# An antibody interface on the biotinyl-binding domain of pyruvate carboxylase

Our target was the biotinyl-binding domain of pyruvate carboxylase from Aspergillus terreus, the domain that carries biotin between the enzyme's catalytic sites. The site we will look at lay across several strands and their neighbouring loops, where valines and serines sat among acidic residues and lysines.

Here is the target: KADVGDSSQVGAPMSGVVVEIRVHDGLEVKKGDPLAVLSAMKMEMVISAPHSGKVSGLLVKEGDSVDGQDLVCKIT

And here is the starting binder, an antibody Fv: VH: QVQLQESGPGLVKPSETLSLTCTVSGFSISDYMLHWVRQAPGKGLEWLGVILLIGKTLYNTPFTSRLTISVDTSKNQFSLKLSSVTAADTAVYYCARSDDTEIDHWGQGTLVTVSS VL: EIVLTQSPDFQSVTPKEKVTITCRASQSVGSSLHWYQQKPDQSPKLLIKHASTLESGIPSRFSGSGSGTDFTLTINSLEAEDAATYYCQQARRMPWTFGQGTKLEIK

The predicted pose of the binder on its target:
């Protein structure tokens, strides 16, 4: 669902369950800031901001399952 | 061999707290999401809540004020407490584990009756 | 909350016939839809995961299909031991929900 050619779109790096959301719509972030924590295959991984900007369009909640490339949010 | 087994009182009085323990073997509870699901007699399955990987719990909306799910890693057990029970809480209670999203193992279930 | 509606609620079936059970979600669940079999006085057992993947140890006469909102469980050539209640379950978003169940009986 994330468009790989649109750098403002942040996609899930793999399939898993969202265990924590670290941001909300309107929050300013810098490259590397944590956006969400994903649990997959008994491991936790952090979805980090790929660049600075403002978070919008947050589409996931704690407990949601996602597939790889599912859109998580935008950073503009 | 993966096993889950519920234990606890089968009869609980109205307004009291229903308390169950799930004892597991064949896996570490820290490696899976752990669930409670119930089934009223003759009815379908109702998801109650989960412990996501250690420390975070999520509960089905009607139960958020009454339900506590907790884990004891040292005993390889997790538990359910449901406060202020009524006859509507009479059900078979299952503990279960999921590998991410699919529940691949269920306990045998234990009937809890809420009655004076 | 995502509501799952199964069809039919009940079906009486002759052995060796093909059985089709459907599950419709009130909103898309992608492929996060699982099927369980529950025999009388037993706990549920996972049959099909992620809409179409057969769980290890489950006979190949069981299959699943669908994505999004419309899903189907198929039993190709029903056997007597398949008499049970079948549930779909979505895991796209918590709270997880189950369909109301489909009871199969043998004629």
């Amino acid at each position: 669902k994330a468009d790989v050619g649109d750098s403002s779109q942040v996609g899930a790096p793999m399939s898993g369950v969202v265990v924590e959301i670290r941001v909300h719509d309107g929050l300013e972030v810098k490259k590397g800031d944590p956006l969400a924590v994903l649990s997959a295959m008994k491991m936790e991984m952090v979805i980090s901001a790929p660049h600075s900007g403002k978070v919008s369009g947050l589409l996931v909640k704690e407990g949601d399952s996602v597939d790889g490339q599912d859109l998580v949010c935008k950073i503009t | 061999q993966v096993q889950l087994q519920e234990s606890g009182p089968g009869l609980v009085k109205p307004s009291e707290t229903l308390s169950l323990t799930c004892t597991v073997s064949g896996f570490s509870i820290s490696d899976y999401m752990l669930h409670w699901v119930r089934q009223a007699p003759g009815k379908g399955l109702e998801w109650l809540g989960v412990i996501l990987l250690i420390g975070k719990t999520l509960y089905n909306t009607p139960f958020t004020s009454r339900l506590t799910i907790s884990v004891d890693t040292s005993k390889n057990q997790f538990s359910l407490k449901l406060s202020s029970v009524t006859a509507a809480d009479t059900a078979v209670y299952y503990c279960a584990r999921s590998d991410d999203t699919e529940i691949d193992h269920w306990g045998q279930g234990t009937l809890v009756t809420v009655s004076s | 909350e995502i509501v799952l509606t199964q069809s039919p609620d009940f079906q009486s079936v002759t052995p060796k016939e093909k059985v089709t059970i459907t599950c419709r979600a009130s909103q898309s669940v992608g492929s996060s839809l699982h099927w369980y079999q529950q025999k009388p006085d037993q706990s549920p057992k996972l049959l099909i995961k992620h809409a179409s993947t057969l769980e290890s140890g489950i006979p190949s006469r069981f299959s699943g299909s669908g994505s999004g909102t419309d899903f189907t469980l198929t039993i190709n050539s029903l056997e007597a031991e398949d008499a049970a209640t079948y549930y779909c379950q979505q895991a796209r978003r918590m709270p997880w929900t189950f369909g109301q169940g489909t009871k199969l009986e043998i004629k």

Every structure and outcome you will meet was computed, and none came from a binding experiment. Numbering runs sequentially along each chain, without an antibody scheme. I will label binder residues VH or VL, so any unlabelled residue belongs to the target.

In the starting model, VH Met33 and VH Leu52 rested on the target's Val17 and Val19, respectively, and VH Tyr32 lay against Lys42. VH Lys56 formed a salt bridge with Glu62 and a hydrogen bond to the Val19 backbone. VL Ser32, VL Ala91 and VL Arg92 all hydrogen-bonded to Ser65, VL Arg93 paired with Asp64 close to the like-charged Lys61, and VL Met94 covered Gly63. Each variant was made from, and compared with, the best design up to that point, which I will call the parent sequence.

## CDR-H1 and the VL loops

We begin with VH M33L and VL R92L, which together left predicted binding about the same. In CDR-H1, leucine sat on Val17 as methionine had. In CDR-L3, VL Leu92 kept the backbone-to-backbone bond with Ser65, but other hydrogen bonds to that serine disappeared. New contacts from VH Leu53 to Val19 and Glu20 may have compensated.

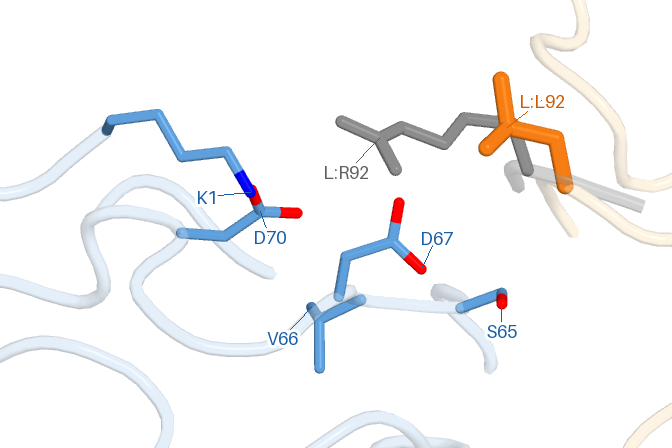
VL R92L is shown near the target's Ser65, Val66 and Asp67, with the old side chain gray, the new one orange and target residues blue. Here and below, any dashes link polar atoms that lie close in one sampled model; only those that persist from model to model count as bonds in the text.

The variant combining VL A91G, R93G and M94L was predicted to bind far worse. These CDR-L3 positions had engaged Ser65, Asp64 and Gly63, and afterwards the binder could not be placed reliably. The glycines may have loosened the loop while also removing its salt bridge, though no single swap can be blamed.

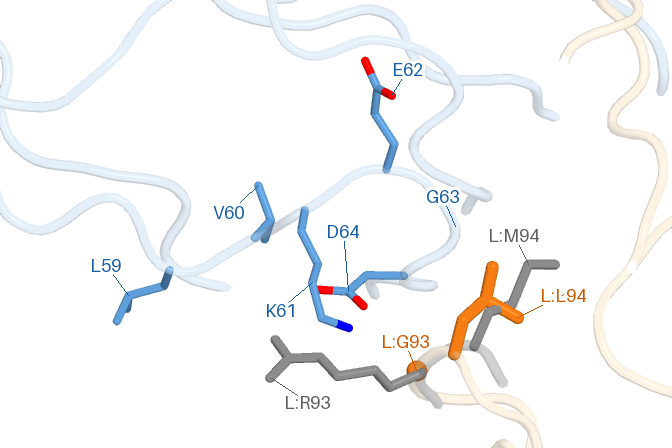
VL R93G and M94L are shown with the target's Leu59 through Asp64.

Pairing VL S32L with VL M94F was predicted to destabilize the complex greatly. The serine in CDR-L1 had hydrogen-bonded to Ser65, which a leucine side chain cannot do, and the flexible methionine on Gly63 became a rigid ring. With no trustworthy pose to inspect, we cannot tell which change mattered.

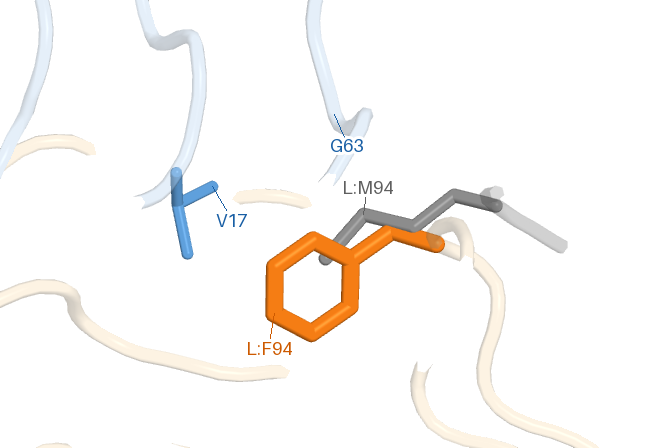
VL M94F is shown with the target's Val17 and Gly63.

On its own, VH M33F was predicted to stabilize the complex slightly. Methionine had contacted only Val17, whereas phenylalanine also reached Val19 and Ser39. A broad, nonpolar ring plausibly covered these exposed valines more fully. This variant became the parent sequence.

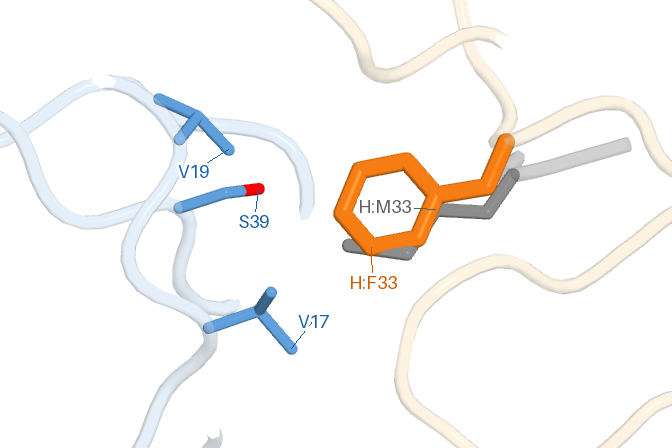
VH M33F is shown with the target's Val17, Val19 and Ser39.

## CDR-H3 and the contact with Asp64

Next came VH F33N, D99E and D100W, a variant predicted to bind worse. VH Asn33 held none of the ring's contacts, and in CDR-H3, VH Glu99 lost the aspartate's contact with Lys42. VH Trp100 settled on Ser15 and Gly16, where the aspartate had only grazed Val17, and the pose shifted. Putting a small polar group over the valines was one likely cost.

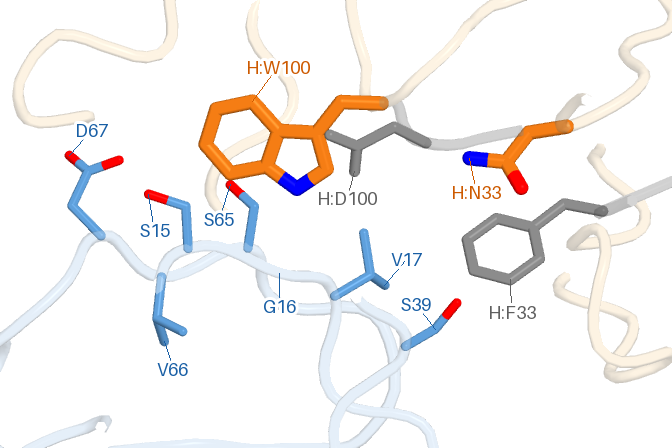
VH D100W and F33N are shown with target residues including Ser15, Gly16, Val17 and Ser39.

The swap VL R93H made no appreciable difference to predicted binding. Histidine replaced the salt bridge to Asp64 with a hydrogen bond and lay against both Asp64 and Lys61, while the VL Met94 backbone gained a bond to Lys61. A full positive charge therefore seemed dispensable here, although the parent sequence kept its arginine.

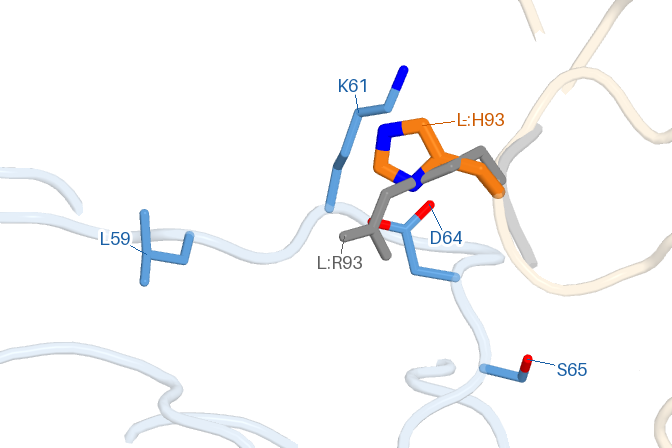
VL R93H is shown with the target's Leu59, Lys61, Asp64 and Ser65.

With VH D31Y and T101H, the complex was predicted to be about as stable as before. Aspartate and tyrosine alike merely brushed Lys42. VH Thr101 had skimmed Val17 and Ser65, and histidine found no lasting contact. Both positions seemed too peripheral to have much to lose.

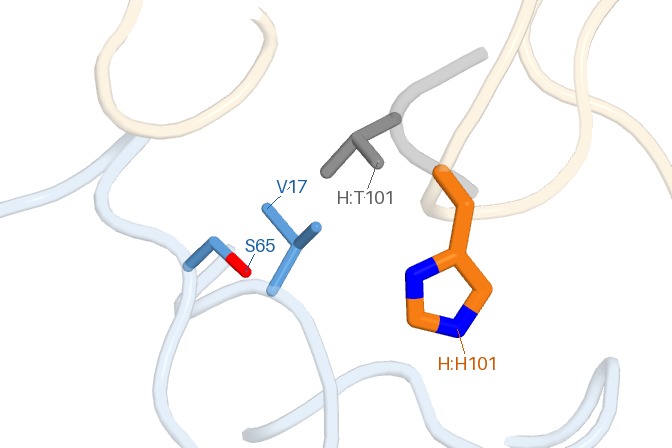
VH T101H is shown with the target's Val17 and Ser65.

A variant joining VH D31Y and I54W to VL R93N was predicted to destabilize the complex. VH Tyr31 again hardly reached Lys42. In CDR-H2, tryptophan kept the isoleucine's contacts with Val19 and Glu44 but exchanged Glu20 for Val37. VL Asn93 offered Asp64 a hydrogen bond without arginine's charge or packing, and VL Met94 came off Gly63. Either thinner CDR-L3 packing or the bulky tryptophan could have been responsible.

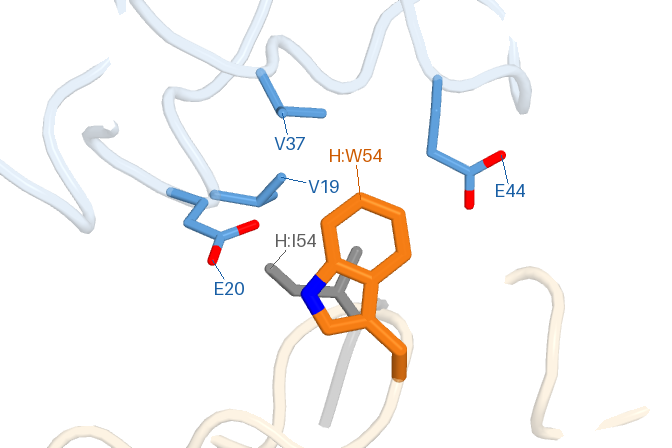
VH I54W is shown with the target's Val19, Glu20, Val37 and Glu44.

## CDR-H2, Glu62 and the surrounding loops

The single swap VH K56M was predicted to bind far worse. Lysine had lain against Glu62 and formed a salt bridge with it, and with methionine no dependable pose emerged. Because methionine has a similar length but no charge, I would infer that this charge pair helped to position the antibody.

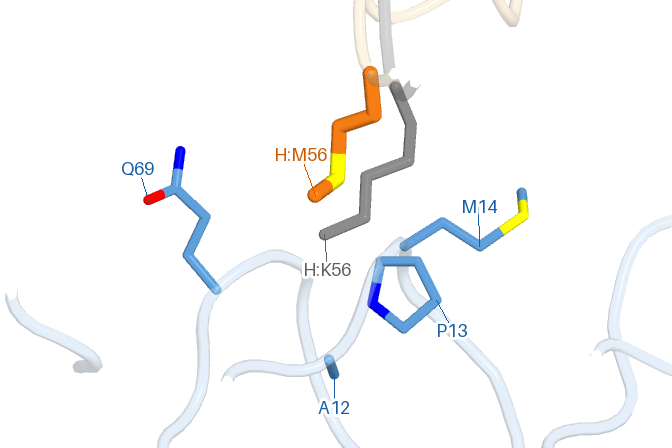
VH K56M is shown with the old binder laid onto the new pose, beside the target's Ala12, Pro13, Met14 and Gln69.

Together, VH F33M, L58K and S98E were predicted to destabilize the complex severely. The ring had covered Val17, Val19 and Ser39, VH Leu58 had touched Glu62, and VH Ser98 had made no regular contact. The new pose was too uncertain to interpret. Methionine had served at VH position 33 in the starting design, so suspicion fell on the added charges or on the combination.

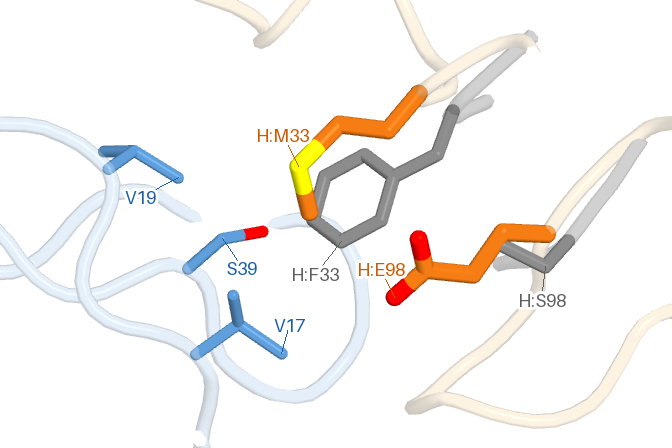
VH F33M and S98E are shown with the target's Val17, Val19 and Ser39.

Now take VH L52I, which was predicted to bind worse. Both isomers rested on Val19, but nearby VH Phe33 lost Val19, VH Ile54 lost Glu20 and VH Leu58 lost Glu62. Branching closer to the backbone may have unsettled this particular set of neighbours, by more than new contacts from VH Asp100 to Ala40 and Met41 could repay.

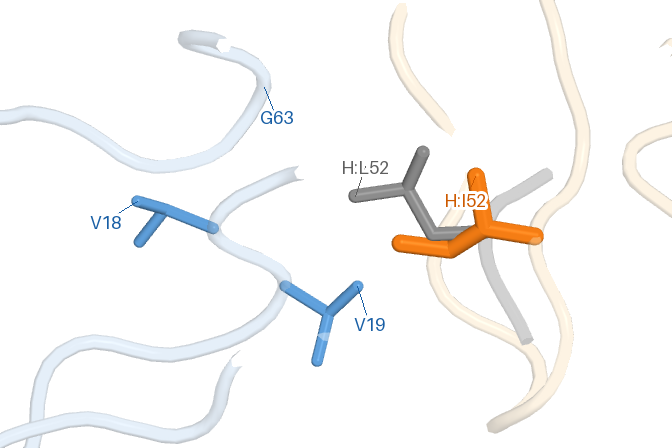
VH L52I is shown with the target's Val18, Val19 and Gly63.

The variant carrying VH I54M and L58K was predicted to bind slightly better. Methionine kept only Glu44 of the isoleucine's partners, giving up Val19 and Glu20. Lysine preserved the leucine's contact with Glu62 and added a salt bridge, which may have suited this acidic edge, although neither swap was tested alone. Both entered the parent sequence.

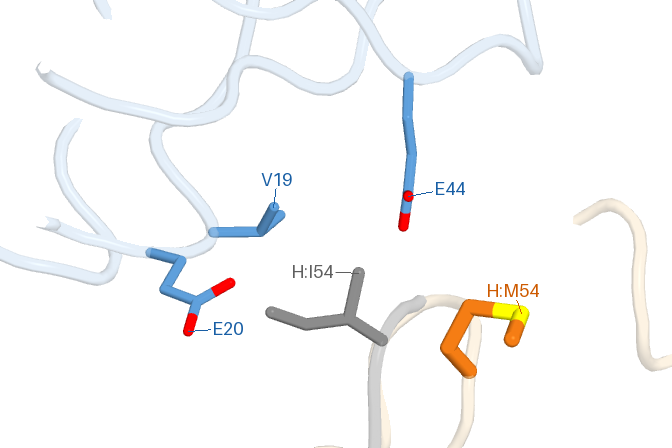
VH I54M is shown with the target's Val19, Glu20 and Glu44.

Combining VH L53Y and D100N with VL M94T was predicted to destabilize the complex. Where their predecessors had made only glancing contacts, VH Tyr53 lay on Ser39 and Lys42, and VH Asn100 on Val17. VL Thr94 still covered Gly63. However, VH Lys56 and VH Lys58 both lost their salt bridges to Glu62, which probably outweighed the local gains.

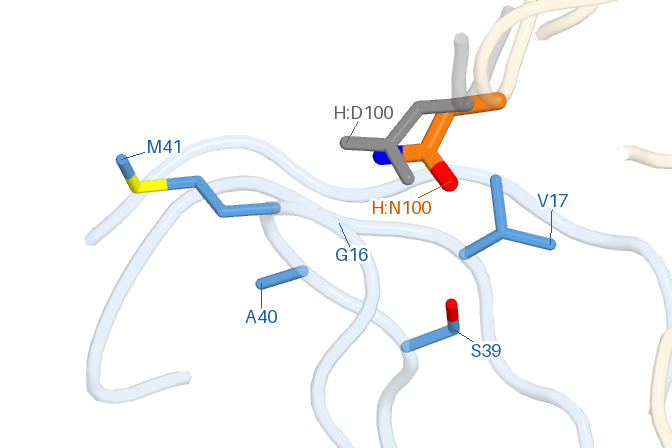
VH D100N is shown with the target's Gly16, Val17, Ser39, Ala40 and Met41.

Combining VH L52I and K58L with VL S32F was predicted to stabilize the complex. VL Phe32 traded the serine's hydrogen bond for packing across Ser65, Val66 and Asp67. VH Ile52 reached Val19, which the leucine no longer held in this parent sequence. VH Leu58 gave up the lysine's salt bridge to Glu62, while VL Met94 gained a backbone bond with Gly63.

The ring's wider coverage is an attractive explanation, since VH L52I alone had been unfavorable, but that swap now had different neighbours and the credit cannot be divided. All three swaps were carried forward.

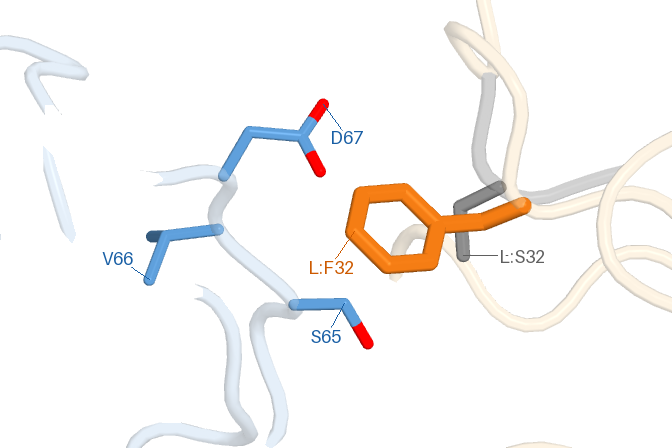
VL S32F is shown with the target's Ser65, Val66 and Asp67.

## Around the target's Ser39 and Ser65

The reversal VH F33M left predicted stability essentially unchanged. Methionine retained Val17 and lost Ser39, and VH Asp100 lost its hydrogen bond to that serine. Meanwhile VH Leu53 picked up Ser39 and VH Asp100 met Ala40, so the ring's small advantage apparently depended on its surroundings. Phenylalanine stayed in the parent sequence.

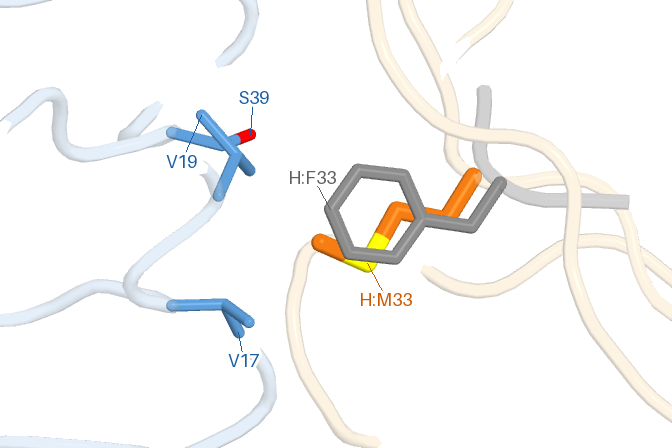
VH F33M is shown with the target's Val17, Val19 and Ser39.

With VH L53T and VL R92V, the antibody was predicted to bind worse. Threonine hydrogen-bonded to Glu44, where leucine had simply rested against it. Valine kept the backbone pairing with Ser65 but lacked arginine's additional bond. Hydrogen bonds from VH Tyr32 to Lys42 and from VL Met94 to Gly63 also vanished. Since an earlier variant had tolerated leucine at VL position 92, losing arginine was probably not the whole explanation.

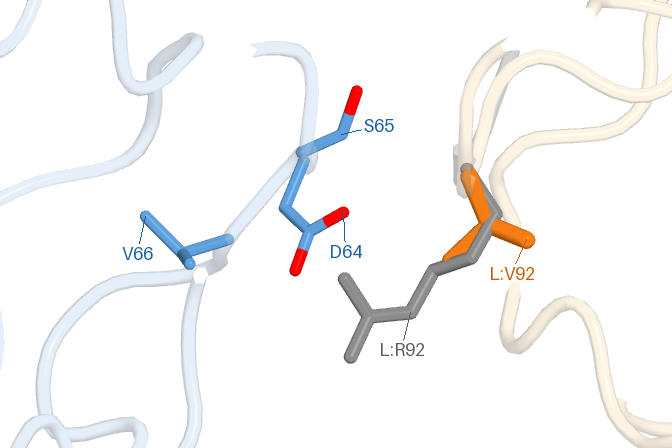
VL R92V is shown with the target's Asp64, Ser65 and Val66.

The swap VH D100T was predicted to be roughly neutral. Aspartate had hydrogen-bonded to Ser39 and the Met41 backbone, whereas threonine leaned on Gly16. VH Tyr32 moved from Lys42 to Met41, and VH Phe33 gained Ala40, suggesting that this corner could exchange polar bonds for packing. The swap was not kept.

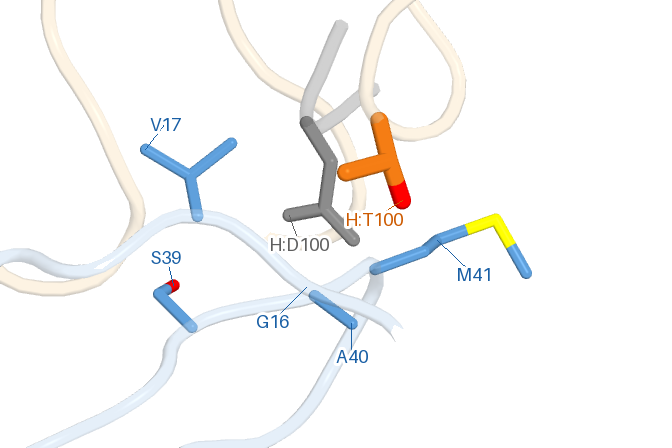
VH D100T is shown with the target's Gly16, Val17, Ser39, Ala40 and Met41.

When VH I52L accompanied VH D100T, predicted binding stayed level with the parent sequence. Leucine contacted Val19 just as isoleucine had, and threonine touched Gly16 while keeping the bond to the Met41 backbone. In this setting, VH position 52 seemed to accept either isomer.

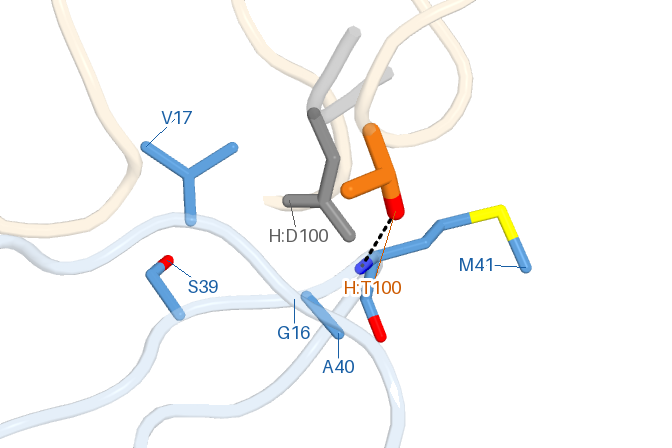
VH D100T, from the paired variant, is shown with the target's Gly16, Val17, Ser39, Ala40 and Met41.

The variant with VL A91N, R92S and R93N was predicted to bind far worse. The loop's backbone still bonded to Ser65, and VL Asn91 added a bond to it. But VL Ser92 lacked arginine's extra bond, and VL Asn93 left Lys61 and reduced the Asp64 salt bridge to a hydrogen bond. Bonds to Gly63, Lys42 and Ser39 were lost elsewhere, so these short polar side chains may have disturbed the seating of both chains.

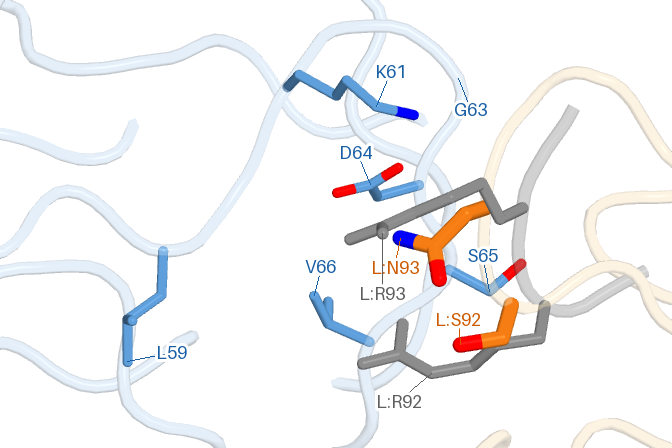
VL R93N and R92S are shown with target residues including Lys61, Gly63, Asp64 and Ser65.

## The interface as a whole

The best design carried VH M33F, L52I and I54M together with VL S32F, with VH position 58 back at leucine. It was predicted to bind far better than the starting design, although confidence in its modelled interface was only moderate.

Here is its sequence: VH: QVQLQESGPGLVKPSETLSLTCTVSGFSISDYFLHWVRQAPGKGLEWLGVIILMGKTLYNTPFTSRLTISVDTSKNQFSLKLSSVTAADTAVYYCARSDDTEIDHWGQGTLVTVSS VL: EIVLTQSPDFQSVTPKEKVTITCRASQSVGSFLHWYQQKPDQSPKLLIKHASTLESGIPSRFSGSGSGTDFTLTINSLEAEDAATYYCQQARRMPWTFGQGTKLEIK

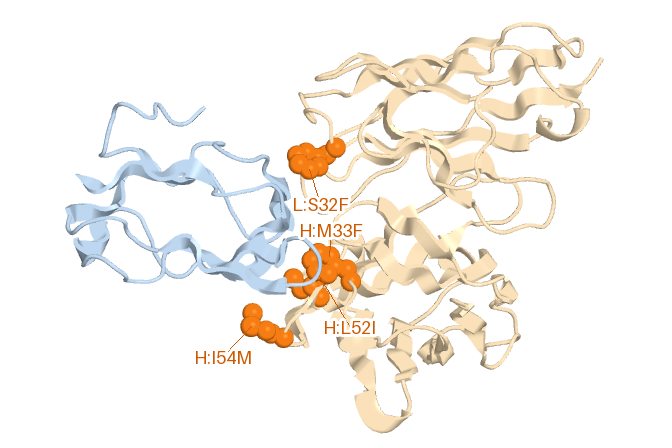
The whole final complex is shown with the target pale blue, the binder pale orange and the side chains that differ from the start as orange spheres.

So what did this target want? Over Val17 and Val19, the predictions favored nonpolar side chains: phenylalanine or methionine at VH position 33, and isoleucine or leucine at VH position 52, depending on the neighbours. Opposite Glu62 they favored a positive charge, with VH Lys56 the clearest single requirement, while a second lysine at VH position 58 was dispensable. The best design also laid VH Leu53 and VH Met54 against Glu44, and VH position 100 accepted either aspartate or threonine.

Along Gly63 to Asp67, the predictions favored a CDR-L3 whose backbone bonded to Ser65, with arginine or histidine at VL position 93 facing Asp64 and VL Met94 over Gly63. An aromatic ring at VL position 32 belonged to the favored combination, though it was never tested alone. They argued against removing the charge of VH Lys56 and, on the less direct evidence of combined swaps, against a small polar residue over the valines, glutamate at VH position 98, or several glycines or short polar side chains in CDR-L3.